Nanobody variants against nitrogen regulatory protein P-II

The target is nitrogen regulatory protein P-II from Alphaproteobacteria: MKFKFITATINISMVDKVEQRLRKIAAPGLSVSNVQGYGAHKNFFQRDLMTTHARLQIYAPENRVAEIVDAIMDAGGTGSEDDGIVAVSSVDAVYRIGDKKEANAEEF

The starting binder is a nanobody, numbered sequentially along its chain: QLQLVESGGGLVQAGGSMRLSCAASGSIADKSVGWHRQAPGKQRELVAAILGDGTLYDDSVKGRFTISRDNTKNTVYLQMNSLKVEDTAVYYCARYHSGDDGKTYWGQGTQVTVSS

In silico complex, binder last:
């Protein structure tokens, strides 16, 4: 079973709701950071081009990806153009820094 | 409580085709749905999912399997073509969580056996 990398850019006002939903399904660890940017909805006002979003990053076993992506879209979405995106990427390998071993997706 | 019931499994020769159905006891419109499978002694693995208006396939089934649904019948389908012995497994339908309860709903599974 392979790891996938899930990254999402969501409206920062929805971070708490998305985090709570991901905890409810016992999603693997989550990294959150604030980002500035704009999406395809494009509003030419300068303030709107730098809309504040949160970036979520999750390494997950492939068999959890559909559930996690669904949870992010459901909890983080309002139907607005500002809701953001979620992307799924392949990962060749994941290593644990602490013991210098490759992580096994089946352990998650 | 949502119930999911899979059907359409059975014995098929390698190279053959089979269509699985999953009947839901309630609406699955605008819900993310999927198919997973579990071979003996292995962990359950993703086969295909509908997420929003897009689809996600495991690499091992791309080009051979197609997930679809009929929201008016509350039914999810898996069309399986060019079947291989490695596709032998119990196939489970899933409706992934949305809303408050944080729960993925699973069917009881249907056996697919691909003989050489």
């Amino acid at each position: 079973m392979k790891f996938k990398f899930i990254t999402a850019t969501i409206n920062i006002s929805m971070v708490d709701k998305v985090e709570q939903r991901l905890r409810k399904i016992a999603a693997p660890g989550l990294s959150v950071s604030n980002v500035q940017g704009y999406g395809a909805h494009k509003n030419f006002f300068q303030r709107d081009l730098m809309t504040t979003h949160a970036r979520l990053q999750i390494y997950a076993p492939e068999n959890r990806v559909a559930e996690i992506v669904d949870a992010i879209m459901d909890a983080g979405g309002t139907g607005s153009e500002d809701d953001g995106i979620v992307a799924v990427s392949s990962v060749d390998a994941v290593y644990r820094i602490g013991d210098k071993k490759e992580a096994n997706a089946e352990e998650f | 409580q949502l119930q999911l019931v899979e059907s359409g499994g059975g014995l098929v020769q390698a190279g053959g085709s089979m269509r699985l159905s999953c009947a839901a006891s309630g609406s699955i419109a605008d819900k993310s749905v999927g198919w997973h499978r579990q071979a003996p002694g292995k962990q359950r693995e993703l086969v295909a999912a509908i997420l929003g208006d897009g689809t996600l396939y495991d690499d091992s089934v791309k080009g051979r399997f197609t997930i679809s649904r009929d929201n008016t019948k509350n039914t999810v389908y898996l069309q399986m073509n060019s079947l291989k012995v490695e596709d032998t497994a119990v196939y489970y339908c899933a409706r992934y969580h949305s809303g408050d309860d944080g729960k993925t709903y699973w069917g009881q599974g249907t056996q697919v056996t691909v003989s050489s």

All structures and binding effects described here are computed, and none has been tested by experiment.

With the starting binder as the template, what does G102F/T104Y do in CDR3, where G102 grazes target K24 and I25 and T104 hydrogen bonds to target E67? The calculation strongly disfavors it and finds no reliable binding position. Two added rings may crowd the interface, and the threonine's bond may be missed.

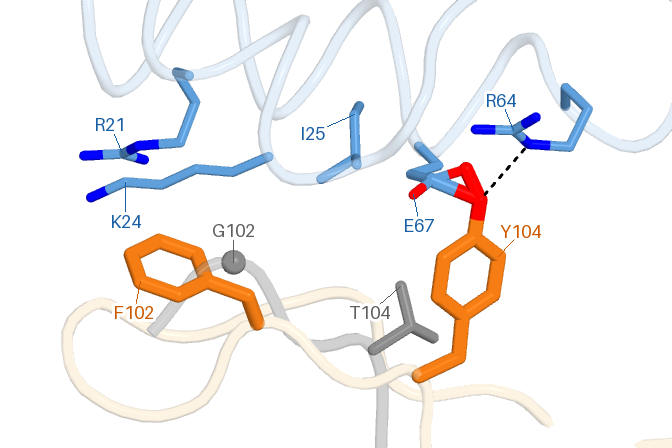
G102F/T104Y near target R21, K24, I25 and E67, with old side chains gray, new ones orange and target residues blue. In every panel, a dashed line is a polar contact in that particular model; a bond that most other predictions lack is treated as absent in the text.

What about L51V/Y57F in CDR2, where L51 rests against target A66 and V69 and Y57 has no steady partner? The predicted effect is positive, and this variant becomes the template. V51 keeps both contacts and adds target D70, F57 brushes target E62, and binder L56 now meets target A66. The shorter valine may let the loop settle closer to the target helix, although the two edits are not tested separately.

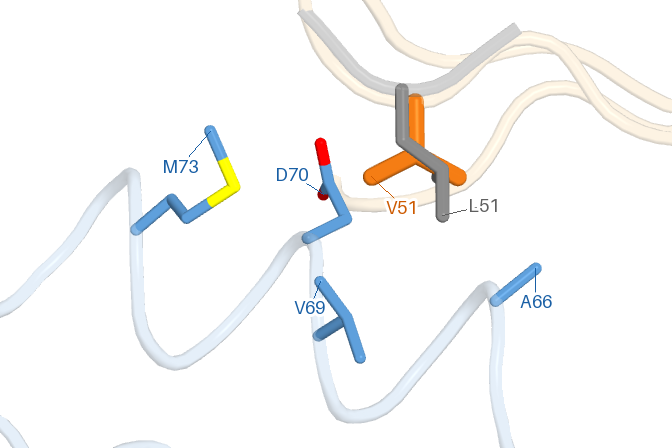
L51V beside target A66, V69, D70 and M73.

Can the template take V51N/T104K, given that V51 lies against target A66, V69 and D70 and T104 now only skims target E67? This pair is strongly disfavored, leaving the binder's placement uncertain. Lysine might seem suited to a nearby glutamate, but putting a polar asparagine against alanine and valine could cost more than any attraction returns.

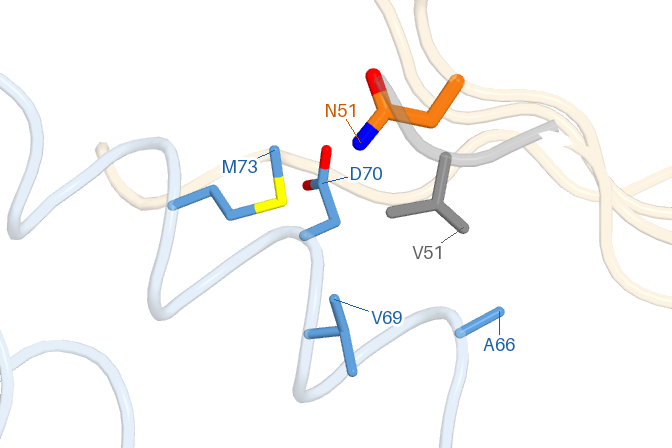
V51N overlaid on the template's pose, with target A66, V69, D70 and M73.

How does F57N/G99E fare, when F57 has only a light contact with target E62, and G99 in CDR3 one with target R21? Its predicted effect is negative. N57 has no steady partner, and E99 just reaches target K24 without forming a salt bridge. So faint a contact may not repay the loss of an aromatic ring and a flexible glycine.

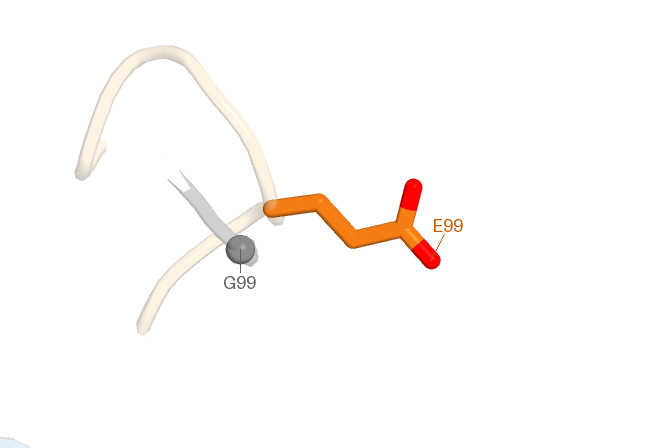
G99E, with no target residue close enough to draw.

What comes of S32R/L56T, where S32 in CDR1 sits against target D70 and hydrogen bonds to it, and L56 in CDR2 rests on target A66? The predicted effect is strongly negative, and the binder finds no convincing position. Arginine complements aspartate in charge, but it may be too long for a space that fits serine. Threonine also offers less nonpolar surface than leucine, so either edit could be responsible.

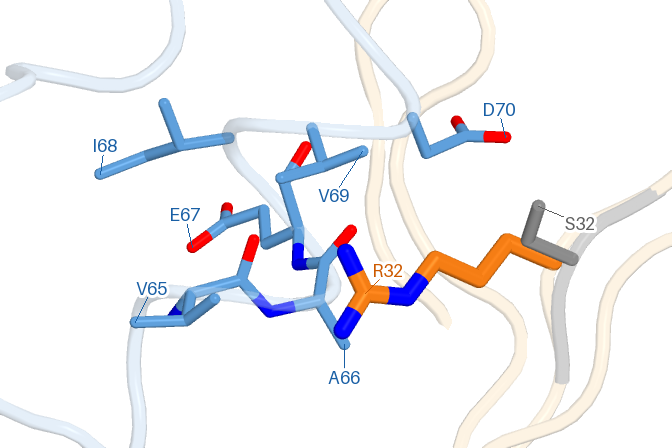
S32R laid onto the template's pose, beside target A66, E67, V69 and D70.

Does G54V/F57Y matter, with G54 in CDR2 making no lasting target contact and F57 only brushing target E62? The calculation strongly disfavors it and cannot settle on a complex. The contacts do not explain this. Since the starting binder accommodates Y57, one possibility is that branched valine distorts a loop shape that needs glycine.

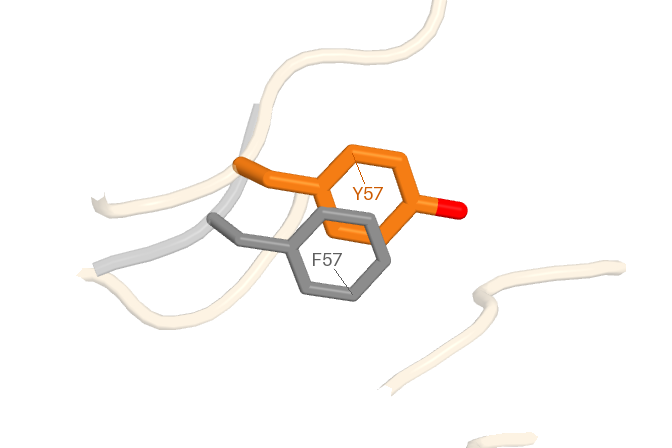
F57Y, with no target residue within drawing range.

What follows from D53K/D58T in CDR2, where D53 has no steady target contact and D58 sits against the similarly charged target E62? The variant is favored by the calculation and becomes the template. T58 hydrogen bonds to target E62, K53 still has no partner, and framework Q43 loses its bond to the backbone of target E106. Replacing charge repulsion with a hydrogen bond is the likely benefit, though both edits also make the binder less negative opposite an acidic surface, and neither is tested alone.

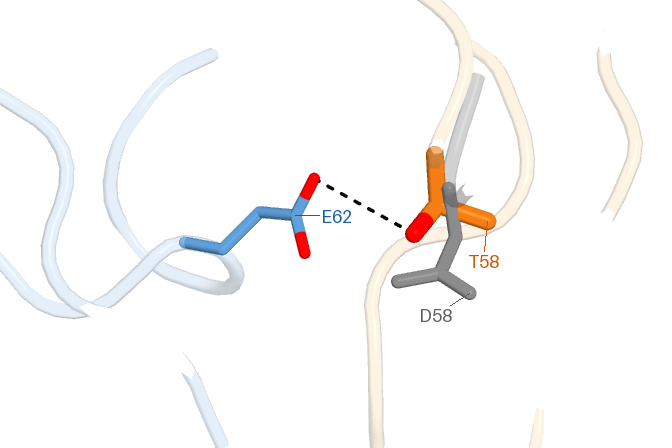
D58T beside target E62.

Is there room for G52N/Y96F, where G52 in CDR2 grazes target M73 and Y96 in CDR3 lies across target A66, E67 and D70? The predicted effect is strongly negative, with no dependable binding arrangement. Phenylalanine keeps the ring but lacks a hydroxyl that may suit these acidic neighbors. Asparagine could also alter CDR2, so the cause remains open.

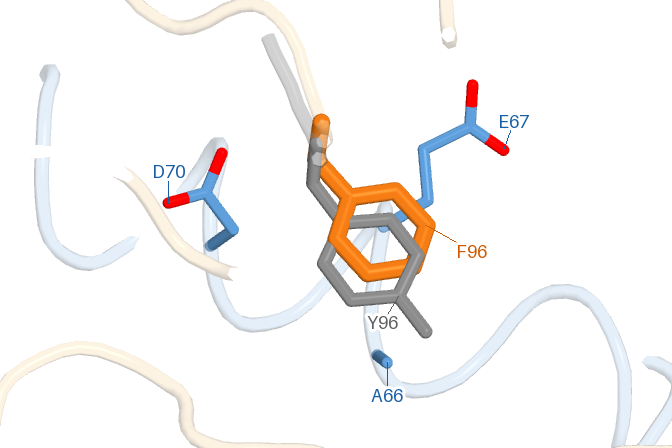
Y96F with target A66, E67 and D70.

What happens with V51S/S98R, when V51 now nestles among target A66, V69, D70 and M73 and the backbone of S98 in CDR3 hydrogen bonds to target R21? The calculation strongly disfavors the pair and cannot place the binder reliably. Serine, like asparagine earlier, removes nonpolar surface at position 51, while the new arginine may be repelled by target R21.

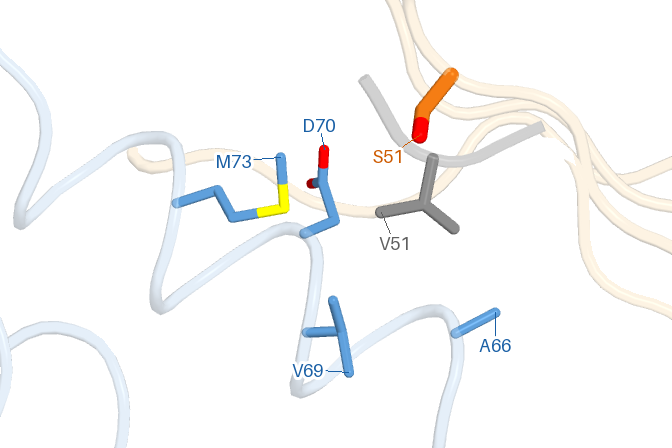
V51S superimposed on the template's pose, among target A66, V69, D70 and M73.

And T58N/S98Y, which changes the binder residues that hydrogen bond to target E62 and R21, respectively? Here the predicted effect is negative. N58 only brushes target E62, and Y98 has no steady contact. Framework D59 gains a salt bridge to target K4, apparently too little to offset the lost bonds.

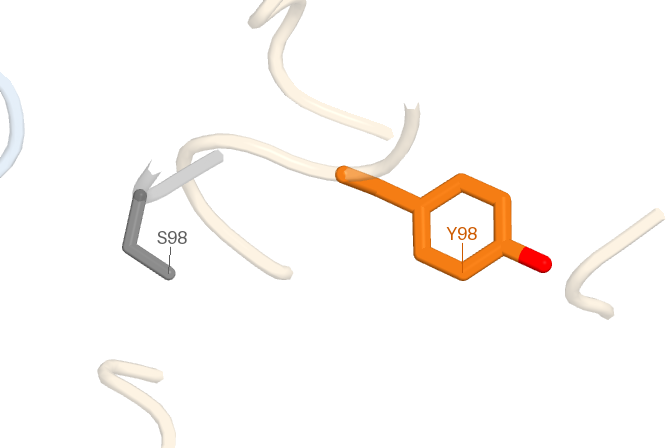
S98Y, with the old binder laid onto the new pose and no target residue near enough to draw.

How does CDR3 respond to Y96S/H97R, with Y96 covering target A66, E67 and D70 and H97 just reaching target D70? The variant is strongly disfavored, and no trustworthy complex emerges. Serine probably cannot fill the space left by the ring, whatever attraction arginine might offer the aspartate.

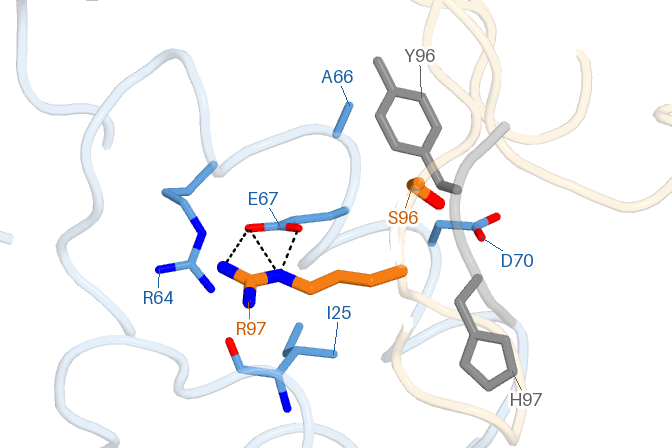
Y96S/H97R near target I25, A66, E67 and D70.

What of S32R/H97Y, where S32 still lies against target D70 and hydrogen bonds to it, and H97 lightly touches the same residue? The predicted effect is strongly negative, with the binding position unresolved. Both variants containing S32R fare this way, which strengthens the suspicion that arginine does not fit. The larger ring at 97 could add to the crowding.

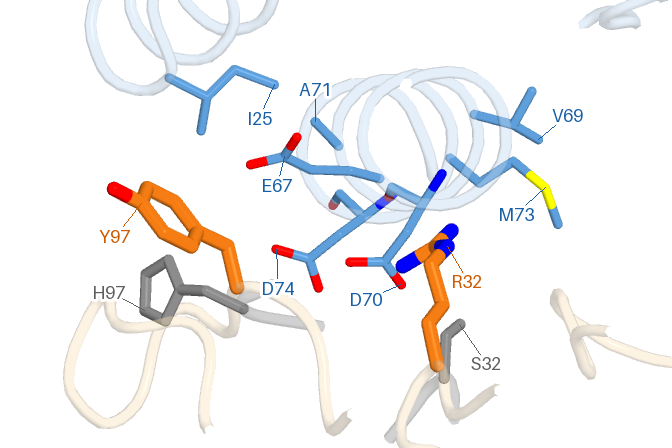
S32R/H97Y overlaid on the template's pose, near target I25, D70, M73 and D74.

Where does H97G/G102Q lead, given the faint contacts of H97 with target D70 and of G102 with target K24 and I25? It is disfavored by the calculation. Yet Q102 lies against target R21 and K24 and hydrogen bonds to the latter, while the backbones of binder G97 and G99 bond to target R21 and D74, respectively. These gains do not explain the result, and they show that more contacts need not mean better predicted binding.

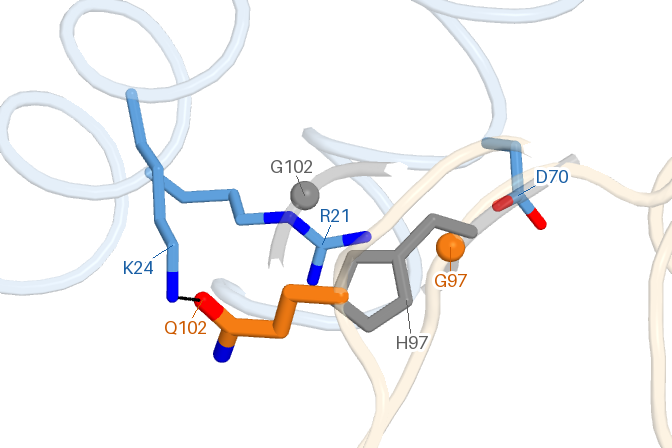
H97G/G102Q with target R21, K24 and D70.

What if G52F/G102Y puts rings in place of two glycines, G52 grazing target M73 and G102 grazing target K24 and I25? The predicted effect is roughly neutral, so the template stays. F52 spreads over target D70, M73 and D74, and Y102 leans on target R21 and K24. Both sites seem to have room, with the added contact perhaps offset by strain in loops suited to glycine. This tolerance also casts suspicion on T104Y in the first variant.

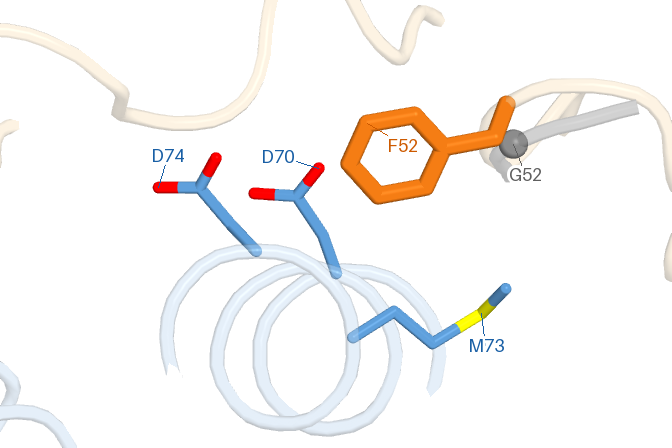
G52F beside target D70, M73 and D74.

How does S32G/L56Y compare, when S32 touches and hydrogen bonds to target D70 and L56 rests on target A66? The calculation favors it, and it becomes the template. G32 bonds to target D70 through its backbone, while Y56 hydrogen bonds to target E62 and lies against both it and target V65. Binder L46 and H97 also gain contacts with target A66 and R21, respectively. Glycine may allow a closer approach as tyrosine adds a polar anchor, but their contributions cannot be separated.

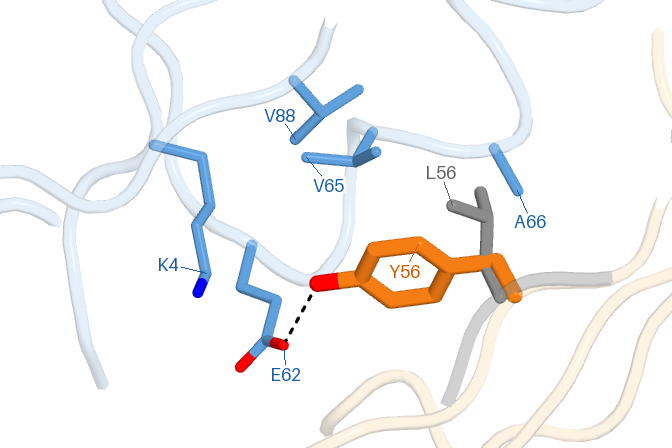
L56Y with target K4, E62, V65, A66 and V88.

What does T58S/Y96R do, with T58 hydrogen bonded to target E62 and Y96 lying across target A66, E67 and D70? Its predicted effect is strongly negative, and the binder cannot be placed with confidence. Serine retains a hydroxyl, so the loss of tyrosine seems the likelier cause, despite arginine's complementary charge. Every variant that replaces Y96 is strongly disfavored, although each carries a second edit.

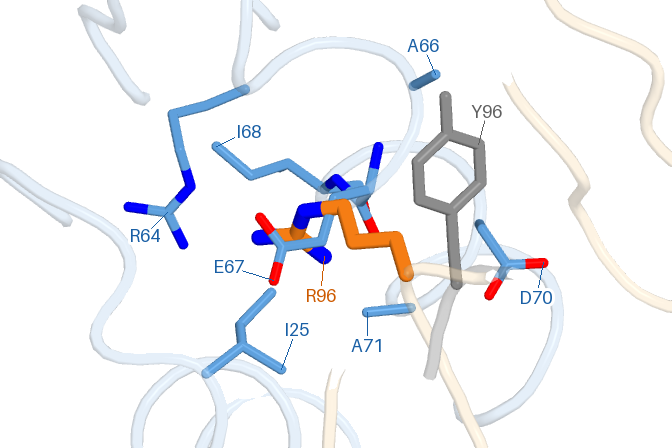
Y96R overlaid on the template's pose, near target A66, E67 and D70.

The best design overall carries S32G/L51V/D53K/L56Y/Y57F/D58T, has a confidently modeled interface, and is strongly favored over the starting binder by the calculation: QLQLVESGGGLVQAGGSMRLSCAASGSIADKGVGWHRQAPGKQRELVAAIVGKGTYFTDSVKGRFTISRDNTKNTVYLQMNSLKVEDTAVYYCARYHSGDDGKTYWGQGTQVTVSS

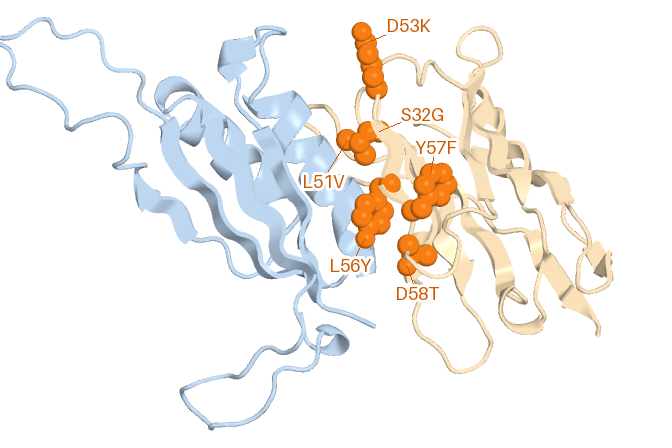
The whole final complex, with the target pale blue, the binder pale orange and the side chains that differ from the start as orange spheres.

The predictions favor a binder that fits closely along the target helix running from E62 to D74. That means a compact nonpolar side chain at binder position 51 against target A66 and V69, tyrosine at 96 across target A66, E67 and D70, and a very small residue at 32 that can hydrogen bond to target D70. Neutral hydroxyl groups appear to suit the acidic surface, with binder Y56 and T58 bonding to target E62 and binder T104 to target E67. Around this core, framework H36, R44 and L46 meet target N63, while H97 and D100 in CDR3 reach the target's R21, K24 and I25 patch.

Because the edits come in pairs, the cautions are inferences too. The predictions argue against polar residues at binder position 51, a negative charge at 58, arginine at 32, and replacing Y96, T104 or G54. They give no support to adding long positive side chains simply because the target is acidic nearby, and they show no net gain from placing rings at 52 and 102 together.